The binder, a nanobody, covered a largely helical surface of pig triokinase/FMN cyclase (TKFC), where a patch of leucines and small residues is bordered by charged side chains and glycine-containing loops. All complexes were modelled, and every binding outcome is a prediction drawn from those models rather than a measurement.

Target sequence: KQMVRVLERVCTTLLGLEDQLNALDRAAGDGDCGTTHSRAARAIQGWLKESPPPASPAQLLSKLSLLLLEKMGGSSGALYGLFLTAAAQPLKAKTDLAAWSAAMDAGLEAMQKYGKAAPGDRTMLDSLWAAGQELQAWKSPGANLLPVLTKALLENAEAAAEATKNMEAGAGRASYISSARLDQPDPGAVAAAAILRAILE

Starting binder sequence: QLQLVESGGGLVQPGGSLRLSCEASGFTFSEYAMGWYRQAPGKQRELVAYIFDEGWTSYADSVKGRFTISRDNAKNTVYLQMNSLRPEDTAIYYCAASGYDNGSSKDYWGKGTPVTVSS

In silico complex, binder last:
Amino acid sequence: KQMVRVLERVCTTLLGLEDQLNALDRAAGDGDCGTTHSRAARAIQGWLKESPPPASPAQLLSKLSLLLLEKMGGSSGALYGLFLTAAAQPLKAKTDLAAWSAAMDAGLEAMQKYGKAAPGDRTMLDSLWAAGQELQAWKSPGANLLPVLTKALLENAEAAAEATKNMEAGAGRASYISSARLDQPDPGAVAAAAILRAILE
Amino acid sequence: QLQLVESGGGLVQPGGSLRLSCEASGFTFSEYAMGWYRQAPGKQRELVAYIFDEGWTSYADSVKGRFTISRDNAKNTVYLQMNSLRPEDTAIYYCAASGYDNGSSKDYWGKGTPVTVSS
Repeated sequence: KQMVRVLERVCTTLLGLEDQLNALDRAAGDGDCGTTHSRAARAIQGWLKESPPPASPAQLLSKLSLLLLEKMGGSSGALYGLFLTAAAQPLKAKTDLAAWSAAMDAGLEAMQKYGKAAPGDRTMLDSLWAAGQELQAWKSPGANLLPVLTKALLENAEAAAEATKNMEAGAGRASYISSARLDQPDPGAVAAAAILRAILE
Repeated sequence: QLQLVESGGGLVQPGGSLRLSCEASGFTFSEYAMGWYRQAPGKQRELVAYIFDEGWTSYADSVKGRFTISRDNAKNTVYLQMNSLRPEDTAIYYCAASGYDNGSSKDYWGKGTPVTVSS
């Protein structure tokens, strides 16, 4: 039940960002990043109307991976799908904070290995990596420190997303675009940070 | 010139098995996630199974425990082993490839191979 509220908040967040993400995407891409994330959000909303989500976090992430691969498509769908499939593995046995940290690490490792991206390459990985580093640094905080961890994690992810405006695009057409266009953050990194905020608020 | 060619479809009785193959050419196969989709007459195309790399797979609930996706990167081929087939599995099965490159919005599709499960 708490998971349904979180998923609905993620969907509402992405739908609200559609125009902003599309505008950011026009600087170095096809101008459809917002539209693509809105399609994912609507698919999740439709799924929630028809079925309760799995209670198991591992099953939940696996189902979300399949849904995004099916409905979102493209490289974004593949990257989210890859992250979620890998992240689901450490959550099969345990679901404590250490297991969620391991899930984040597994997802990030998979994206780097197959997405051929590293922190600093101007991708959604930049935001997710920053969140993962913060989570790893805290290890096993007590319950009274979780709000402090949450704030730090979100601030790190959002700062990393903003910092992508200073990064050279990893491949393609950015090398031919004026420096004014490269002064905008990567829409994928912005979307990833917004998703994390929606999850953790 | 990216191509995906499916094979292995056919007519089979309920409870039977088929193995679908999809051979890829014209791209670096190991850099793509591969999937099998199906479309029954009058229905929307749906994802059946997906494979990122060896051991990293996802399955639709309707086929879990009955279907197995695998890939052989040396042969540029993805497989779908379909066991305990049911009439509801009747569809045209399509192979798809998705790249991880930032900014790519396009998936690549094969032409499909028909599977009919009928008593």

Residues are numbered sequentially along each chain, not by an antibody scheme. At the start, the binder's framework met target Leu66, Leu69 and Glu70, its CDR2 loop spanned target Leu69, Leu82 and Tyr114, and its CDR3 loop hydrogen-bonded to target Gly74 and Ser75.

## Variant 1: Y50V

Y50V, in CDR2, was predicted to bind far more weakly than the starting design. Binder Tyr50 had rested against target Leu69, whereas the valine variant could not be placed reliably. A short, branched side chain may be unable to fill the space of the ring.

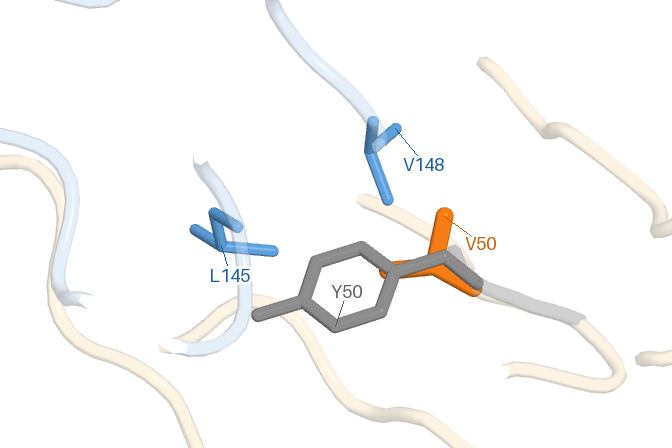
Y50V near target Leu145 and Val148, with the old binder overlaid on the new pose, the old side chain gray, the new one orange and target residues blue. The close-ups each come from a single predicted structure, whose polar contacts are dashed; the discussion ignores those that don't recur across predictions.

## Variant 2: Y50G

Y50G was also far inferior by the score, leaving the starting design as the running best. Glycine removed the side chain that had covered target Leu69, and again no dependable binding mode emerged, suggesting that this position needed bulk.

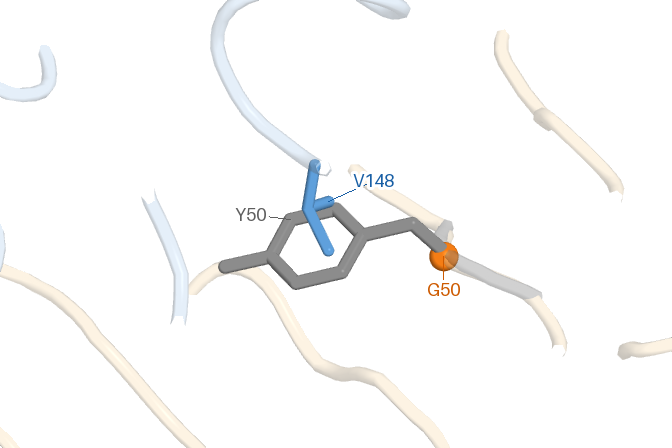
Y50G near target Val148, with the old binder overlaid on the new pose.

## Variant 3: Y50F

With Y50F, predicted affinity increased, and this variant became the running best. Binder Phe50 lay against target Leu69 just as tyrosine had. The unchanged contact did not explain the gain, though a ring without a hydroxyl may be easier to bury beside a leucine.

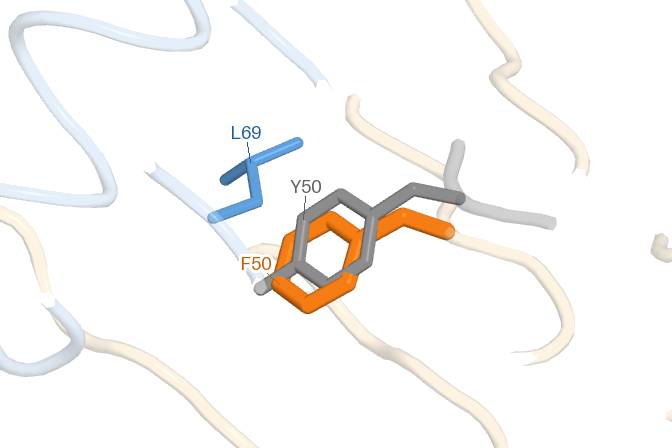
Y50F beside target Leu69.

## Variant 4: D53M

The CDR2 mutation D53M was predicted to destabilize the complex and was not kept. Binder Asp53 had both touched and hydrogen-bonded to target Tyr114, but methionine retained only the packing. The pose shifted, breaking the binder's hydrogen bonds from Tyr37 to target Leu69 and from Asp101 to target Ser75, and bringing like charges near target Lys63 and Glu70. These costs apparently outweighed a new bond from binder Tyr100 to the backbone of target Ala78.

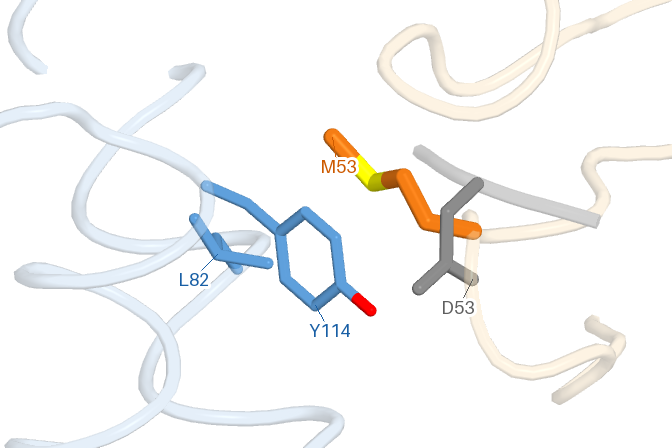
D53M with target Leu82 and Tyr114.

## Variant 5: F52Y

F52Y, also in CDR2, was predicted to bind more tightly and joined Y50F in the running best. Binder Phe52 had made nonpolar contact with target Leu69, Gly81, Leu82 and Thr85. Tyrosine settled against target Ala78 and Leu82 and hydrogen-bonded to their backbone, so its hydroxyl plausibly anchored the ring to the helix. Elsewhere, binder Phe50 reached target Ala78 and binder Gln44 bonded to target Lys71, while binder Tyr100 withdrew from target Ala78, Leu79 and Leu82.

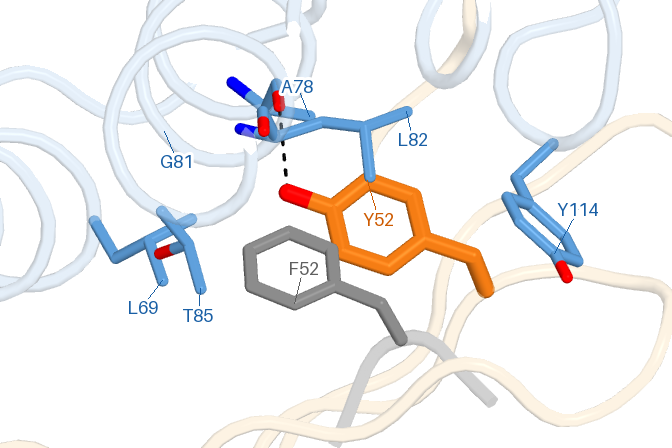
F52Y among target Leu69, Ala78, Gly81, Leu82, Thr85 and Tyr114.

## Variant 6: W56E/G103N

The predicted effect of W56E/G103N was negative, and neither mutation was retained. In CDR2, binder Trp56 had covered target Leu82, Thr85, Ala86 and Tyr114, whereas glutamate only grazed Tyr114. In CDR3, binder Gly103 had scarcely reached target Asp30, while asparagine met target Pro187 and hydrogen-bonded to Asp186 and the Gly188 backbone. Replacing an aromatic cover with a charge probably cost more than these bonds returned, although the mutations were not tested separately.

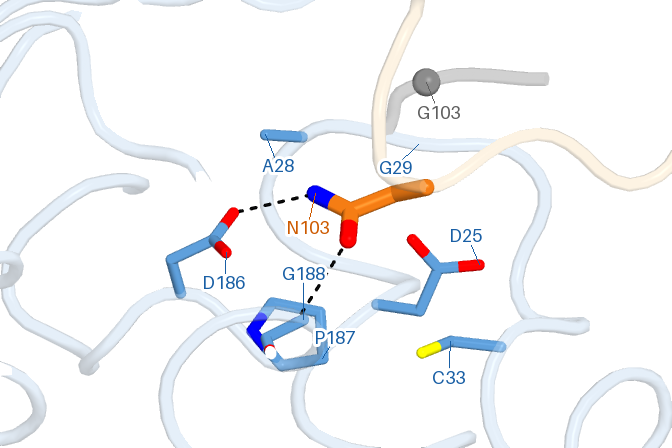
G103N with target Asp186, Pro187, Gly188 and nearby residues.

## Variant 7: F50W/G99T

F50W/G99T caused a large decrease in predicted affinity and was discarded. Binder Trp50 still touched target Leu69 but lost phenylalanine's contact with Ala78. In CDR3, where Gly99 had only brushed the target, Thr99 formed a backbone hydrogen bond to target Ser75, while binder Ser104 lost one to that residue. These modest changes did not account for so large a drop. The indole may have been too bulky, or the loop may have needed glycine's flexibility.

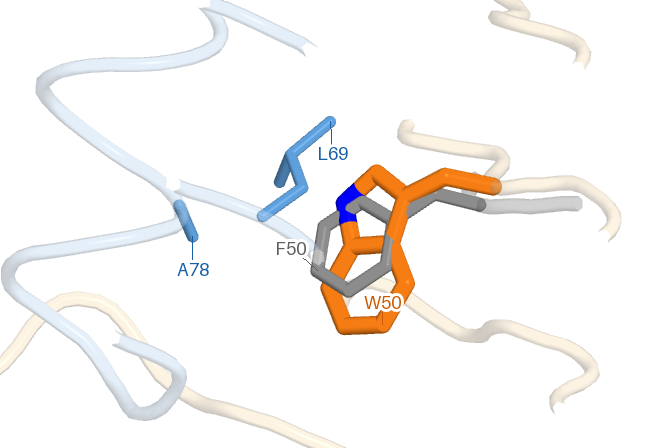
F50W with target Leu69 and Ala78.

## Variant 8: W56Y/D101P

W56Y/D101P was superior by the score, and both mutations entered the running best. Binder Tyr56 preserved tryptophan's packing against target Leu82, Thr85 and Tyr114, giving up Ala86. In CDR3, Asp101 had touched target Arg173 and bonded through its backbone to Ser75, whereas proline lay against target Leu79, Lys116 and Ala117. A salt bridge between binder Asp61 and target Lys63 was lost. Retained aromatic cover together with new nonpolar contact could explain the gain, but neither mutation can be credited alone.

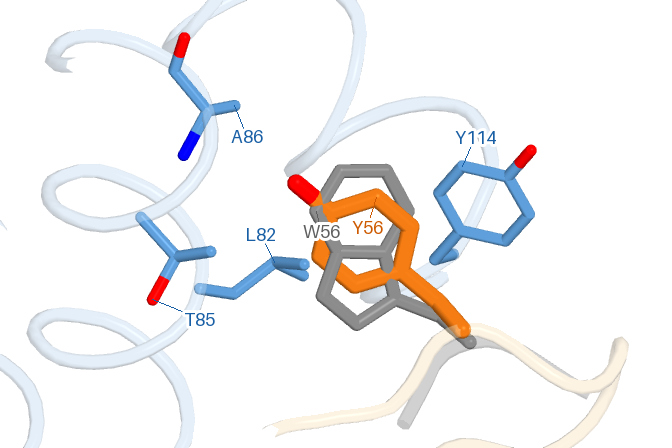
W56Y with target Leu82, Thr85, Ala86 and Tyr114.

## Variant 9: P101V

P101V left predicted affinity about the same, so proline stayed. Valine kept the contact with target Lys116 and exchanged Leu79 and Ala117 for Ala171, while binder Asn102 gained backbone hydrogen bonds with target Ala171 and Arg173. Proline's rigid ring therefore seemed dispensable when another compact, nonpolar residue took its place.

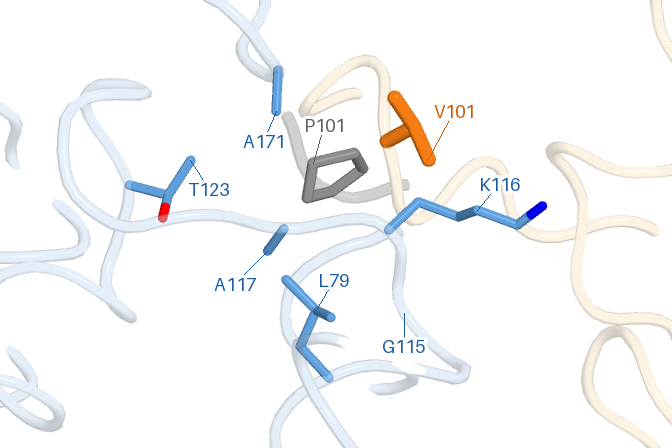
P101V with target Leu79, Lys116, Ala117, Ala171 and their neighbors.

## Variant 10: S98N

S98N, in CDR3, was probably inferior by the score and was not adopted. Binder Ser98 had made only marginal contact with target Gly74 and Ala78. Asparagine packed against Gly74, and binder Gly99 and Asn102 gained hydrogen bonds to target Ser75 and Gly170, respectively. These added contacts did not explain the likely decline.

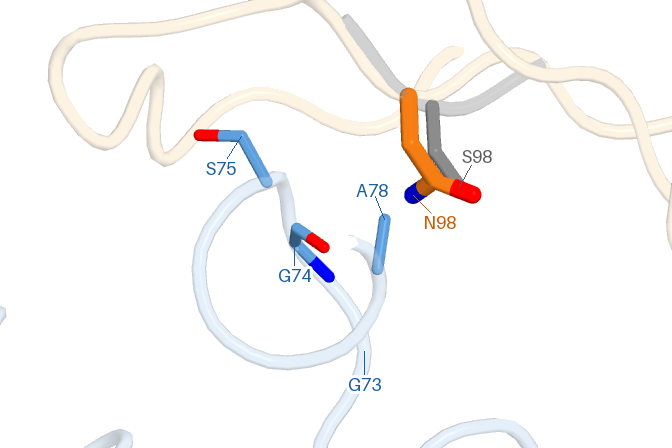
S98N with target Gly73, Gly74, Ser75 and Ala78.

## Variant 11: S98I

The predicted effect of S98I was roughly neutral, and the running best stood. Isoleucine also sat more closely against target Gly74 than serine had. Changes elsewhere may have cancelled out: binder Ser58 and Asn102 gained hydrogen bonds to target Thr85 and Asp121, respectively, but binder Ser105 lost its bond to target Asp32, and binder Pro101 shifted from target Lys116 to Gly115.

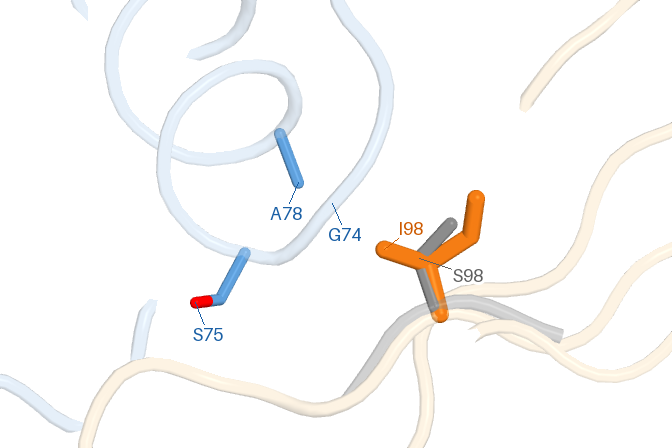
S98I with target Gly74, Ser75 and Ala78.

## Variant 12: S98T

S98T was predicted to stabilize the complex and was carried forward. Threonine turned serine's glancing contact with target Gly74 into packing, but asparagine and isoleucine had done so without benefit. Its advantage may have lain in adding a methyl group while staying small and keeping a hydroxyl. In addition, binder Ser30 formed a backbone hydrogen bond to target Lys116, binder Ser104 bonded to target Asp30, and binder Tyr100 met target Ser75. The like charges of binder Glu46 and target Glu70 also moved apart.

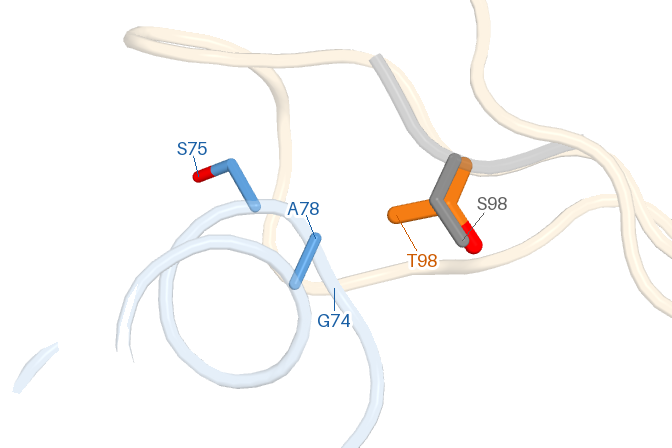
S98T with target Gly74, Ser75 and Ala78.

## Variant 13: Y52W

Y52W was about level with the running best by the score, so tyrosine remained. Tryptophan kept the hydrogen bond to the backbone of target Ala78, lost the one to Leu82, and lay against Leu69, Gly81 and Leu82. Both side chains combine an aromatic surface with a hydrogen-bond donor, which phenylalanine lacks, and this may explain their similar standing.

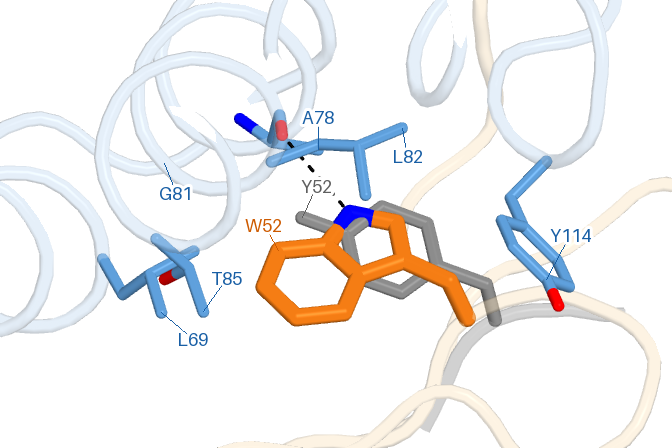
Y52W among target Leu69, Ala78, Gly81, Leu82, Thr85 and Tyr114.

## Variant 14: Y100Q

With Y100Q, in CDR3, predicted affinity decreased, and the mutation was dropped. Binder Tyr100 had spanned target Ser75, Gly115 and Lys116, whereas glutamine rested on Leu79. Despite some new contacts elsewhere, binder Pro101 lost target Leu79, binder Ser30 lost its bond to target Lys116, and binder Glu46 again approached target Glu70. A flexible amide was probably a poor substitute for the broad ring.

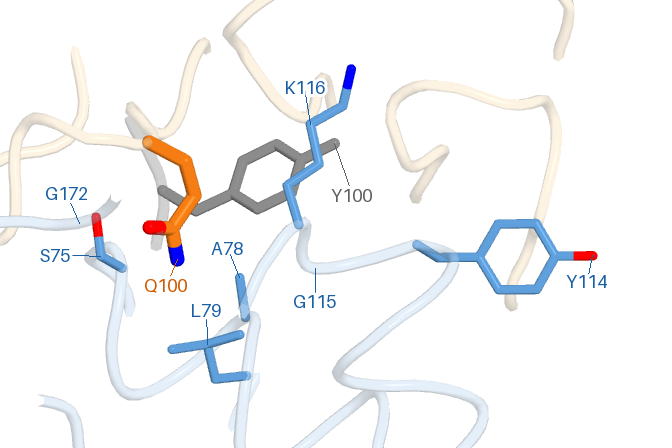
Y100Q with target Ser75, Leu79, Gly115, Lys116 and surrounding residues.

## The overall best and the target's preferences

Variant 12, carrying Y50F/F52Y/W56Y/S98T/D101P, was the best overall and was predicted to bind far more tightly than the starting design, with a confidently modelled interface.

Final binder sequence: QLQLVESGGGLVQPGGSLRLSCEASGFTFSEYAMGWYRQAPGKQRELVAFIYDEGYTSYADSVKGRFTISRDNAKNTVYLQMNSLRPEDTAIYYCAATGYPNGSSKDYWGKGTPVTVSS

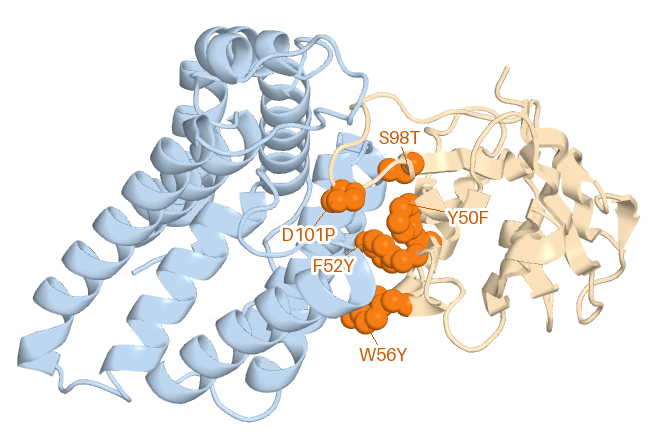
The whole final complex, with the target pale blue, the binder pale orange and side chains that differ from the start as orange spheres.

The predictions favored an aromatic CDR2 face over the target's nonpolar helical patch. Binder position 50 did best with phenylalanine against target Leu69, and position 52 with tyrosine or tryptophan, rings able to donate a hydrogen bond to the backbone of target Ala78. Position 56 appeared to suit an aromatic over target Leu82 and Tyr114, although that evidence came only from paired mutations. At binder position 53, aspartate, which ended in a salt bridge with target Lys116, was preferred to methionine.

In CDR3, the models favored threonine at 98 against target Gly74 and tyrosine at 100 across target Ser75, Gly115 and Lys116, and accepted proline or valine at 101. Hydrogen bonds from binder Gly103, Ser104, Ser105 and Asp107, with framework contacts from Tyr37, Gln44, Leu47 and Asp61, surrounded this core. The predictions argued against small residues at binder position 50, glutamine at 100 and probably asparagine at 98, as well as the combinations F50W/G99T and W56E/G103N.